# An antibody Fv against a phage tail assembly protein

The target is a phage tail assembly protein from an Anaerolineales bacterium, possibly just one domain of it. The site is mostly helical, with hydrophobic side chains lying among polar and acidic ones, and loops at its edges.

Target sequence: MHQEYEFQLPCGFYDELGQLHQFGRMRLATALDEMESLTNAQQQGNLNLLPALLLSRVITQLGPFAGVDGYMLQQLYAADVAYLSDLYLRLNSPENLQLQTTCPQCQVSYQVEVISR

Starting heavy (VH) and light (VL) chains: VH: DVQLQESGPSLVKPSQTLSLTCSVTGDSIFFDVYSWIRKFPGNRLEYMGYVFASGNAFYNPSLKSRISITRDTSKNQYYLDLNSVTTEDTATYYCANVIDMYWGQGTLVTVSA VL: DIVLTQSPATLSVTPGNSVSLSCRASQSISSNLHWYQQKSHESPRLLIKYASTRESGIPSRFRGRGRGTRFRLSINSVETEDFGMYFCQQNYGSTRTFGGGTKLEIK

Numbering is sequential along each chain, not by an antibody scheme. Binder residues are labelled heavy or light, and all others belong to the target. The structures and effects below are a model's predictions, plausible but untested by experiment.

## Heavy-chain aromatics on the helices

The first step combines heavy F30Y and F31Y in CDR-H1, and predicted binding is essentially unchanged. Heavy Tyr30 keeps the phenylalanine's contact with Ser85 but loses Asp86 and Leu89. Heavy Tyr31 still lies against Pro51, Leu54, Ser85 and Tyr88, but not Leu55. The added hydroxyls find no hydrogen-bond partner on the target, and the starting design remains the running best.

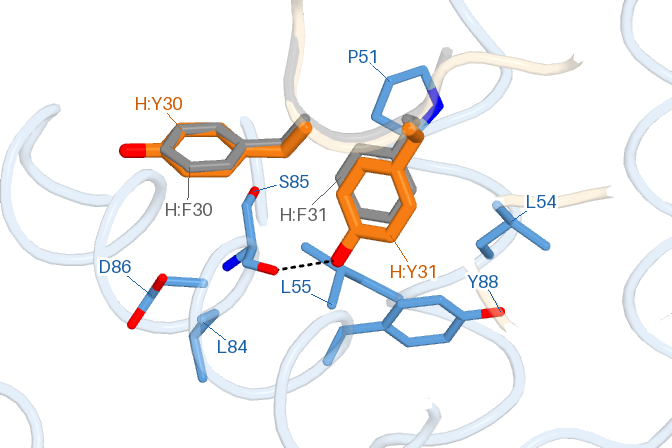
Heavy F30Y and F31Y near Pro51, Leu54, Ser85 and Tyr88, with old side chains gray, new ones orange and target residues blue. Dashes in these pictures mark polar contacts in a single prediction; only those that persist from model to model count as bonds in the text.

With heavy F52K in CDR-H2, computed binding goes down sharply. Heavy Phe52 rests on Glu34 and Leu38, whereas the lysine variant cannot be placed reliably on the target. Lysine might in principle pair with Glu34, but the ring's packing appears to matter more.

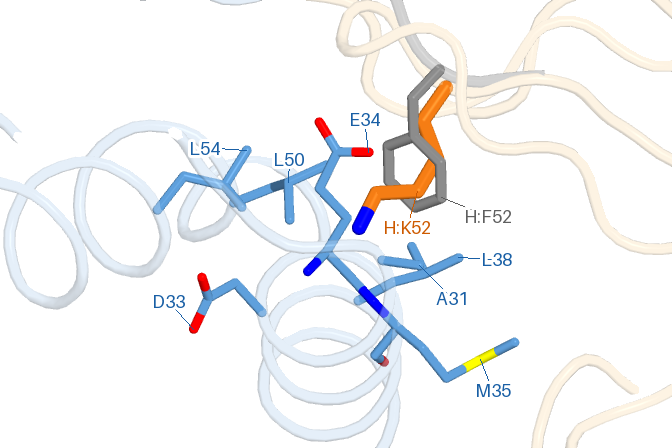
Heavy F52K, overlaid on the running best's pose, near Glu34, Met35 and Leu38.

Heavy F52M is also expected to hurt badly, and its pose is uncertain too. Methionine is hydrophobic but flexible, which suggests that the surface at Glu34 and Leu38 needs the flat, rigid shape of the ring.

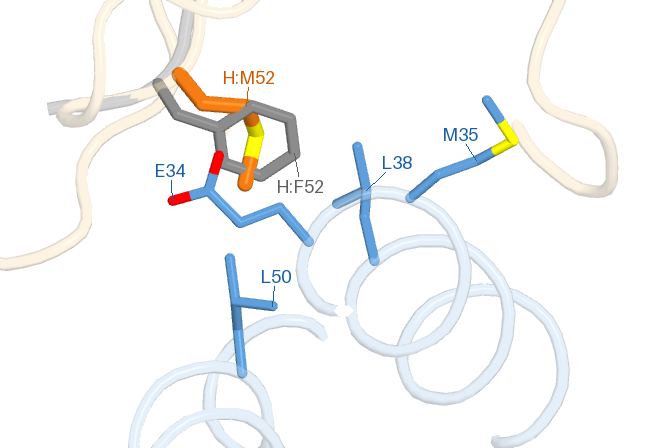
Heavy F52M beside Glu34, Met35, Leu38 and Leu50.

## Around Gln42 and Glu34

Light N32Q in CDR-L1 leaves predicted binding about where it was. Both amides only graze Gln42 and Gln43, so the extra length brings no firmer contact. The change is not kept.

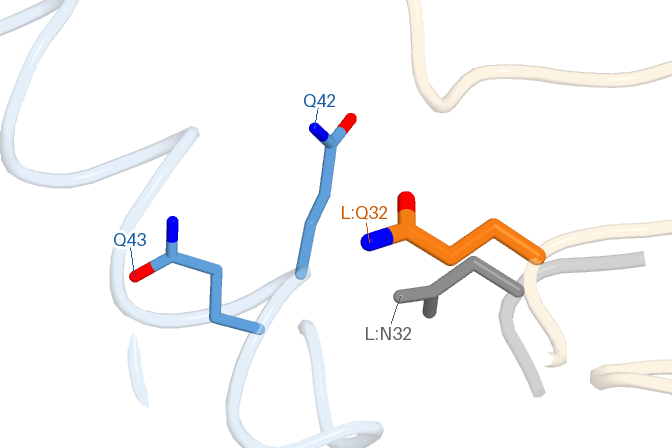
Light N32Q beside Gln42 and Gln43.

Heavy F52L together with heavy S54Y is computed to be strongly unfavorable. Besides removing the ring, this step replaces heavy Ser54, which hydrogen-bonds to Glu34 and sits against Asn92. No dependable pose emerges, and either the lost ring or the bulky tyrosine could be responsible.

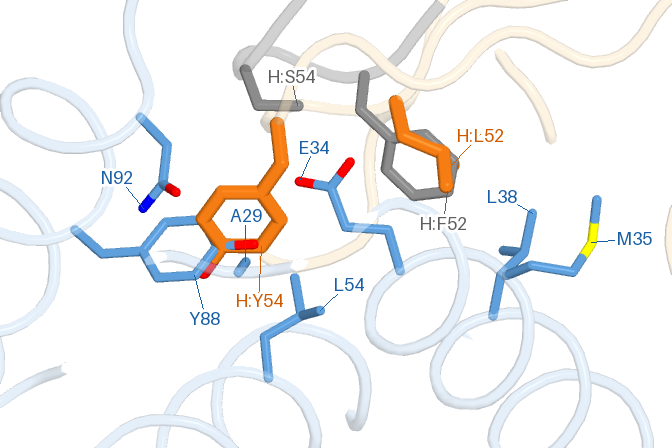
Heavy F52L and S54Y, overlaid on the running best's pose, near Glu34, Leu38, Tyr88 and Asn92.

When heavy F52K is paired with light S94W in CDR-L3, predicted binding is greatly reduced. Light Ser94 has no lasting contact with the target, and the variant's position is unresolved. The lysine alone has a similar effect, so all this shows about the tryptophan is that it does not compensate.

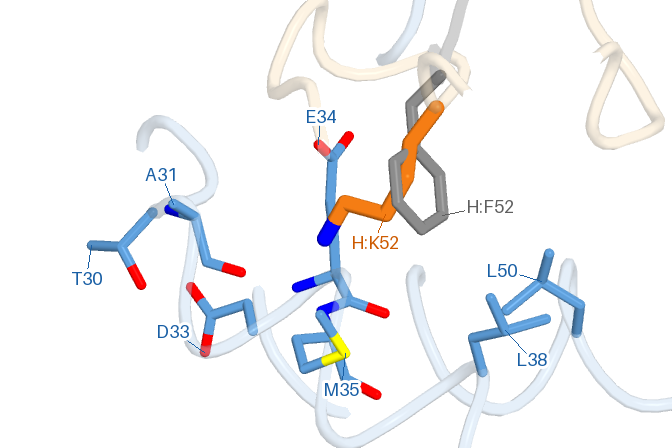
Heavy F52K, overlaid on the running best's pose, near Ala31, Glu34, Met35 and Leu38.

For heavy F30I with heavy F52N, computed binding again falls steeply. The rings covering Ser85, Asp86 and Leu89 and covering Glu34 and Leu38 both go, and the model settles on no clear complex. Earlier steps make heavy position 52 the likelier cause, though the changes are not separated.

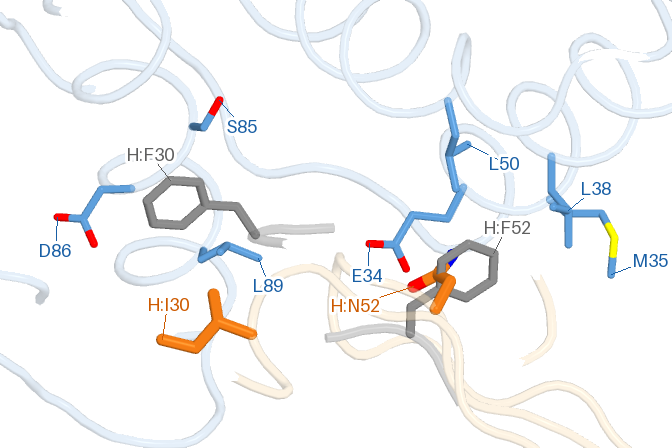
Heavy F30I and F52N, overlaid on the running best's pose, near Glu34, Leu38, Ser85 and Leu89.

## CDR-H2 along Met35 and Leu38

Heavy Y50V is computed to be roughly neutral. Heavy Tyr50 leans on Leu38, while the shorter valine makes no consistent contact. That contact seems dispensable, but dropping it gains nothing, so the tyrosine stays.

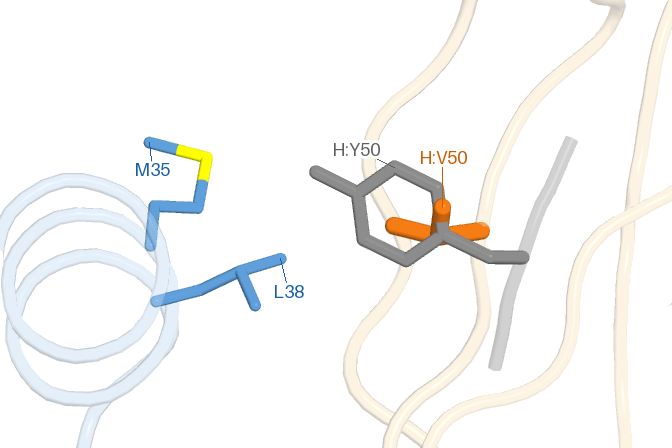
Heavy Y50V beside Met35 and Leu38.

Heavy F58W is expected to hurt severely. Heavy Phe58 covers Ala31 and Met35, and with tryptophan there is no trustworthy pose. The larger double ring may not fit against this helix.

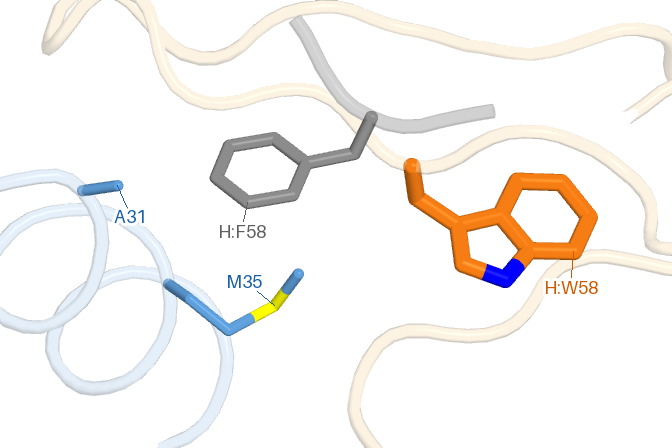
Heavy F58W, overlaid on the running best's pose, beside Ala31 and Met35.

Combining heavy A53Y and F58Y leaves predicted binding much the same. Heavy Ala53 only brushes Leu89, whereas tyrosine lies against both Leu89 and Ser93. However, heavy Tyr58 holds Met35 without Ala31, and heavy Phe30 loses Asp86. Gains and losses may cancel, and the starting design is still the running best.

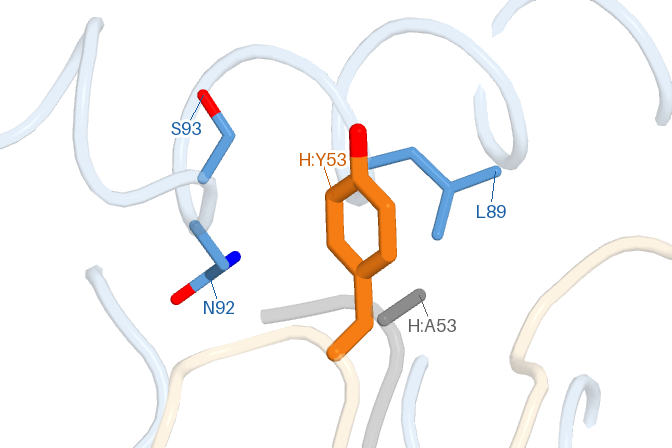
Heavy A53Y beside Leu89, Asn92 and Ser93.

## The CDR3 loops and the heavy-chain contact patches

With heavy I99M in CDR-H3, computed binding hardly moves. Methionine keeps the isoleucine's contact with Leu47 and also reaches Leu50. Either aliphatic side chain seems to suit these leucines, and the change is not carried forward.

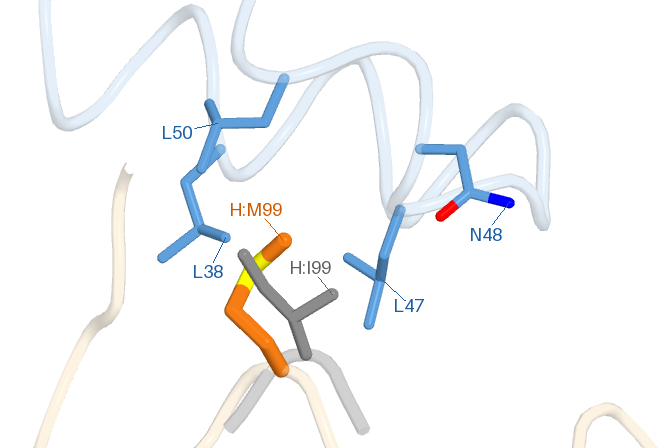
Heavy I99M among Leu38, Leu47, Asn48 and Leu50.

Light Y92N in CDR-L3 makes little difference to predicted binding. The tyrosine only skims Gln42 and Gln43, and asparagine has no stable contact, although the backbone of light Gly93 gains a hydrogen bond to Gln42. This side chain appears peripheral, and the tyrosine is retained.

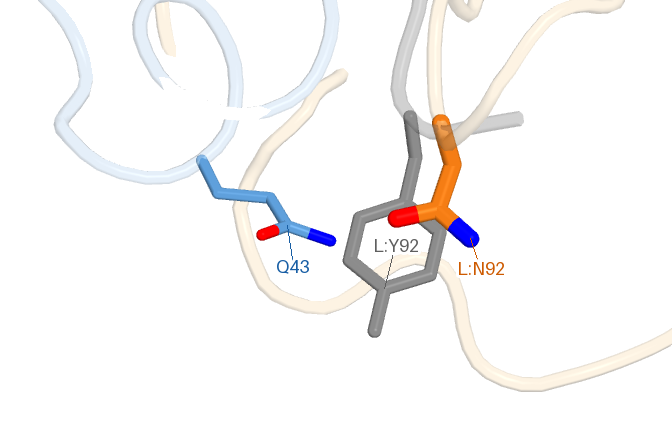
Light Y92N beside Gln43.

Back in CDR-H2, heavy S54N is computed to be highly unfavorable. Serine fits against Asn92 while bonding to Glu34, but the asparagine variant has no well-defined placement. Since asparagine can also donate hydrogen bonds, its greater size is the more likely problem.

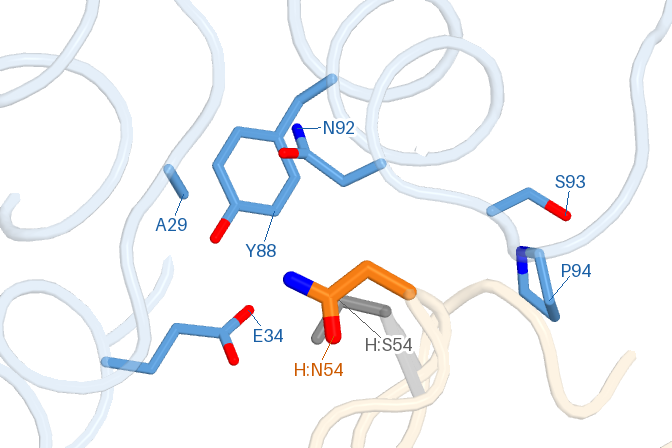
Heavy S54N, overlaid on the running best's pose, near Glu34, Tyr88 and Asn92.

The next step joins heavy F31L with light R96Y, and predicted binding is greatly improved. Heavy Leu31 covers the same residues as the phenylalanine: Pro51, Leu54, Leu55, Ser85 and Tyr88. In CDR-L3, light Tyr96 hydrogen-bonds to Gln42 as the arginine does and also packs against it. Elsewhere, heavy Phe52 gains Met35 and framework residue heavy Thr73 meets Leu89.

Leucine may nest better in its largely hydrophobic patch, and tyrosine offers neutral Gln42 a polar partner without a charge. Neither change is tested alone, so the credit is shared. This design becomes the running best.

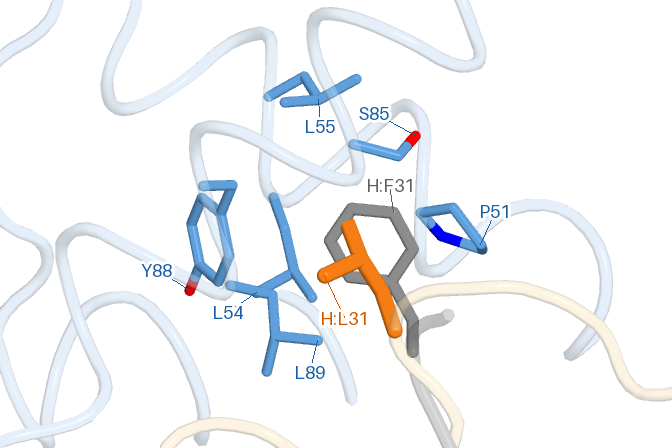
Heavy F31L among Pro51, Leu54, Leu55, Ser85, Tyr88 and Leu89.

Added to that design, light N91M in CDR-L3 is expected to help. Light Asn91 lies against Gln42 and hydrogen-bonds to it through the backbone, while methionine makes only glancing contact. Light Tyr96 also loses its hold on Gln42, and light Asn32 switches its bond from that residue's backbone to its side chain. Meanwhile, heavy Val98 gains Leu47 and heavy Ile99 gains Pro51.

The methionine's own contacts do not explain the gain, which may come from CDR-H3 seating more closely. The change joins the running best.

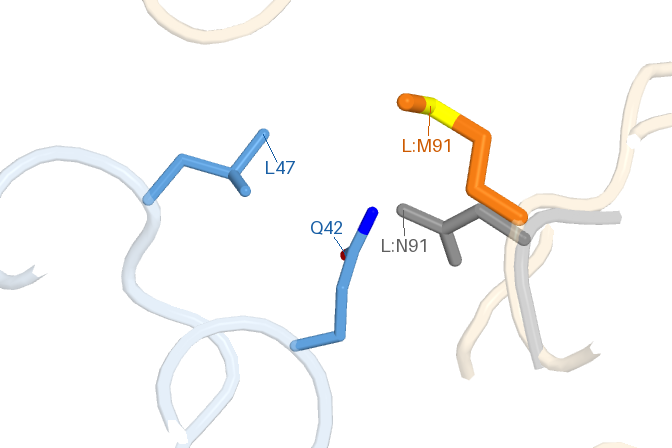
Light N91M beside Gln42 and Leu47.

Heavy I99F with light N32Y sends computed binding far down. In the running best, heavy Ile99 nestles among Leu47, Asn48, Leu50 and Pro51, and light Asn32 bonds to Gln42. With both rings present, the pose becomes unreliable. Crowding at either position is plausible, and neither change is kept.

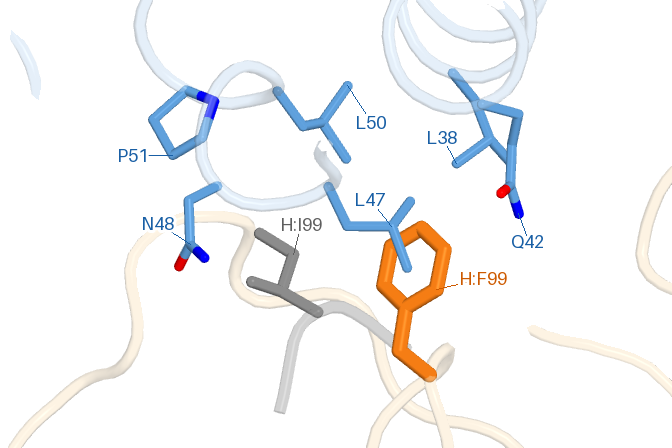
Heavy I99F, overlaid on the running best's pose, near Leu47, Asn48, Leu50 and Pro51.

With heavy S54A, predicted binding is improved. The serine hydroxyl goes, but heavy Ala54 hydrogen-bonds to Glu34 through its backbone. It keeps the contact with Asn92 and adds packing on Glu34 and Tyr88, and heavy Ala53 now reaches Tyr88 too. A smaller side chain probably lets the loop sit closer, consistent with asparagine's poor result here. The change is kept.

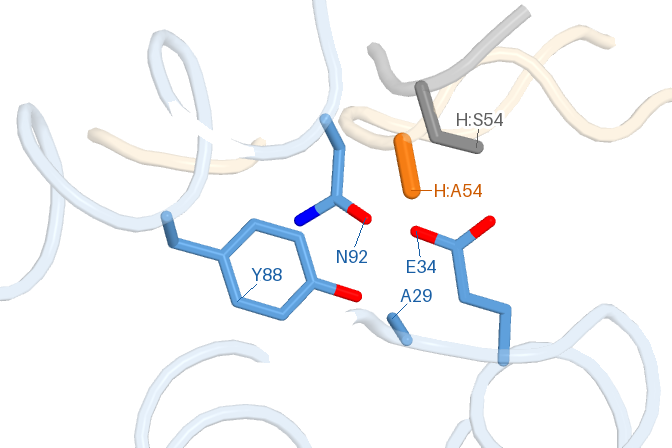
Heavy S54A among Ala29, Glu34, Tyr88 and Asn92.

## The whole interface

The best design overall carries heavy F31L and S54A with light N91M and R96Y, and its predicted binding is much improved over the start.

Final sequences: VH: DVQLQESGPSLVKPSQTLSLTCSVTGDSIFLDVYSWIRKFPGNRLEYMGYVFAAGNAFYNPSLKSRISITRDTSKNQYYLDLNSVTTEDTATYYCANVIDMYWGQGTLVTVSA VL: DIVLTQSPATLSVTPGNSVSLSCRASQSISSNLHWYQQKSHESPRLLIKYASTRESGIPSRFRGRGRGTRFRLSINSVETEDFGMYFCQQMYGSTYTFGGGTKLEIK

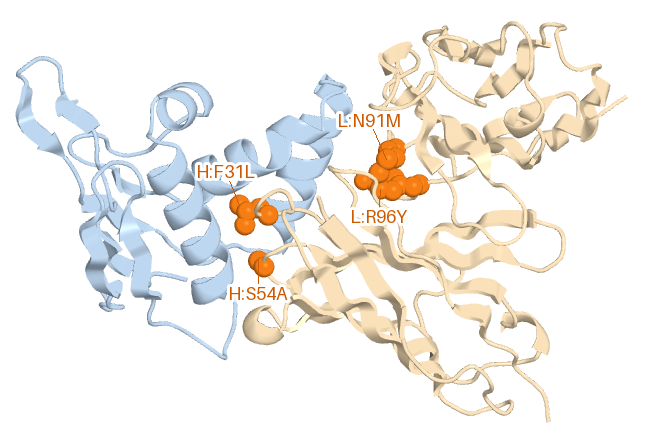
The final complex, with the target pale blue, the binder pale orange and the changed side chains as orange spheres.

In this confidently modelled complex, light Met91 packs on Leu47 and bonds to Gln42 through its backbone, and light Tyr96 again bonds to Gln42. These details shift between models, so they deserve some caution.

The predictions favor well-fitted hydrophobic side chains over added bulk. Heavy position 52 needs its phenylalanine on Glu34, Met35 and Leu38, as every variant replacing it fares far worse. Heavy position 54 favors alanine, leaving the backbone and heavy Asn56 to bond to Glu34. Heavy position 58 takes a single aromatic ring against Met35, and heavy position 99 takes isoleucine or methionine at Leu47. Methionine is preferred to asparagine at light position 91. Leucine at heavy position 31, on the patch around Leu54 and Tyr88, and tyrosine at light position 96, facing Gln42, are favored as a pair.

The predictions argue against losing heavy Phe52, enlarging heavy position 54, placing tryptophan at heavy position 58, or putting rings at heavy position 99 and light position 32 together.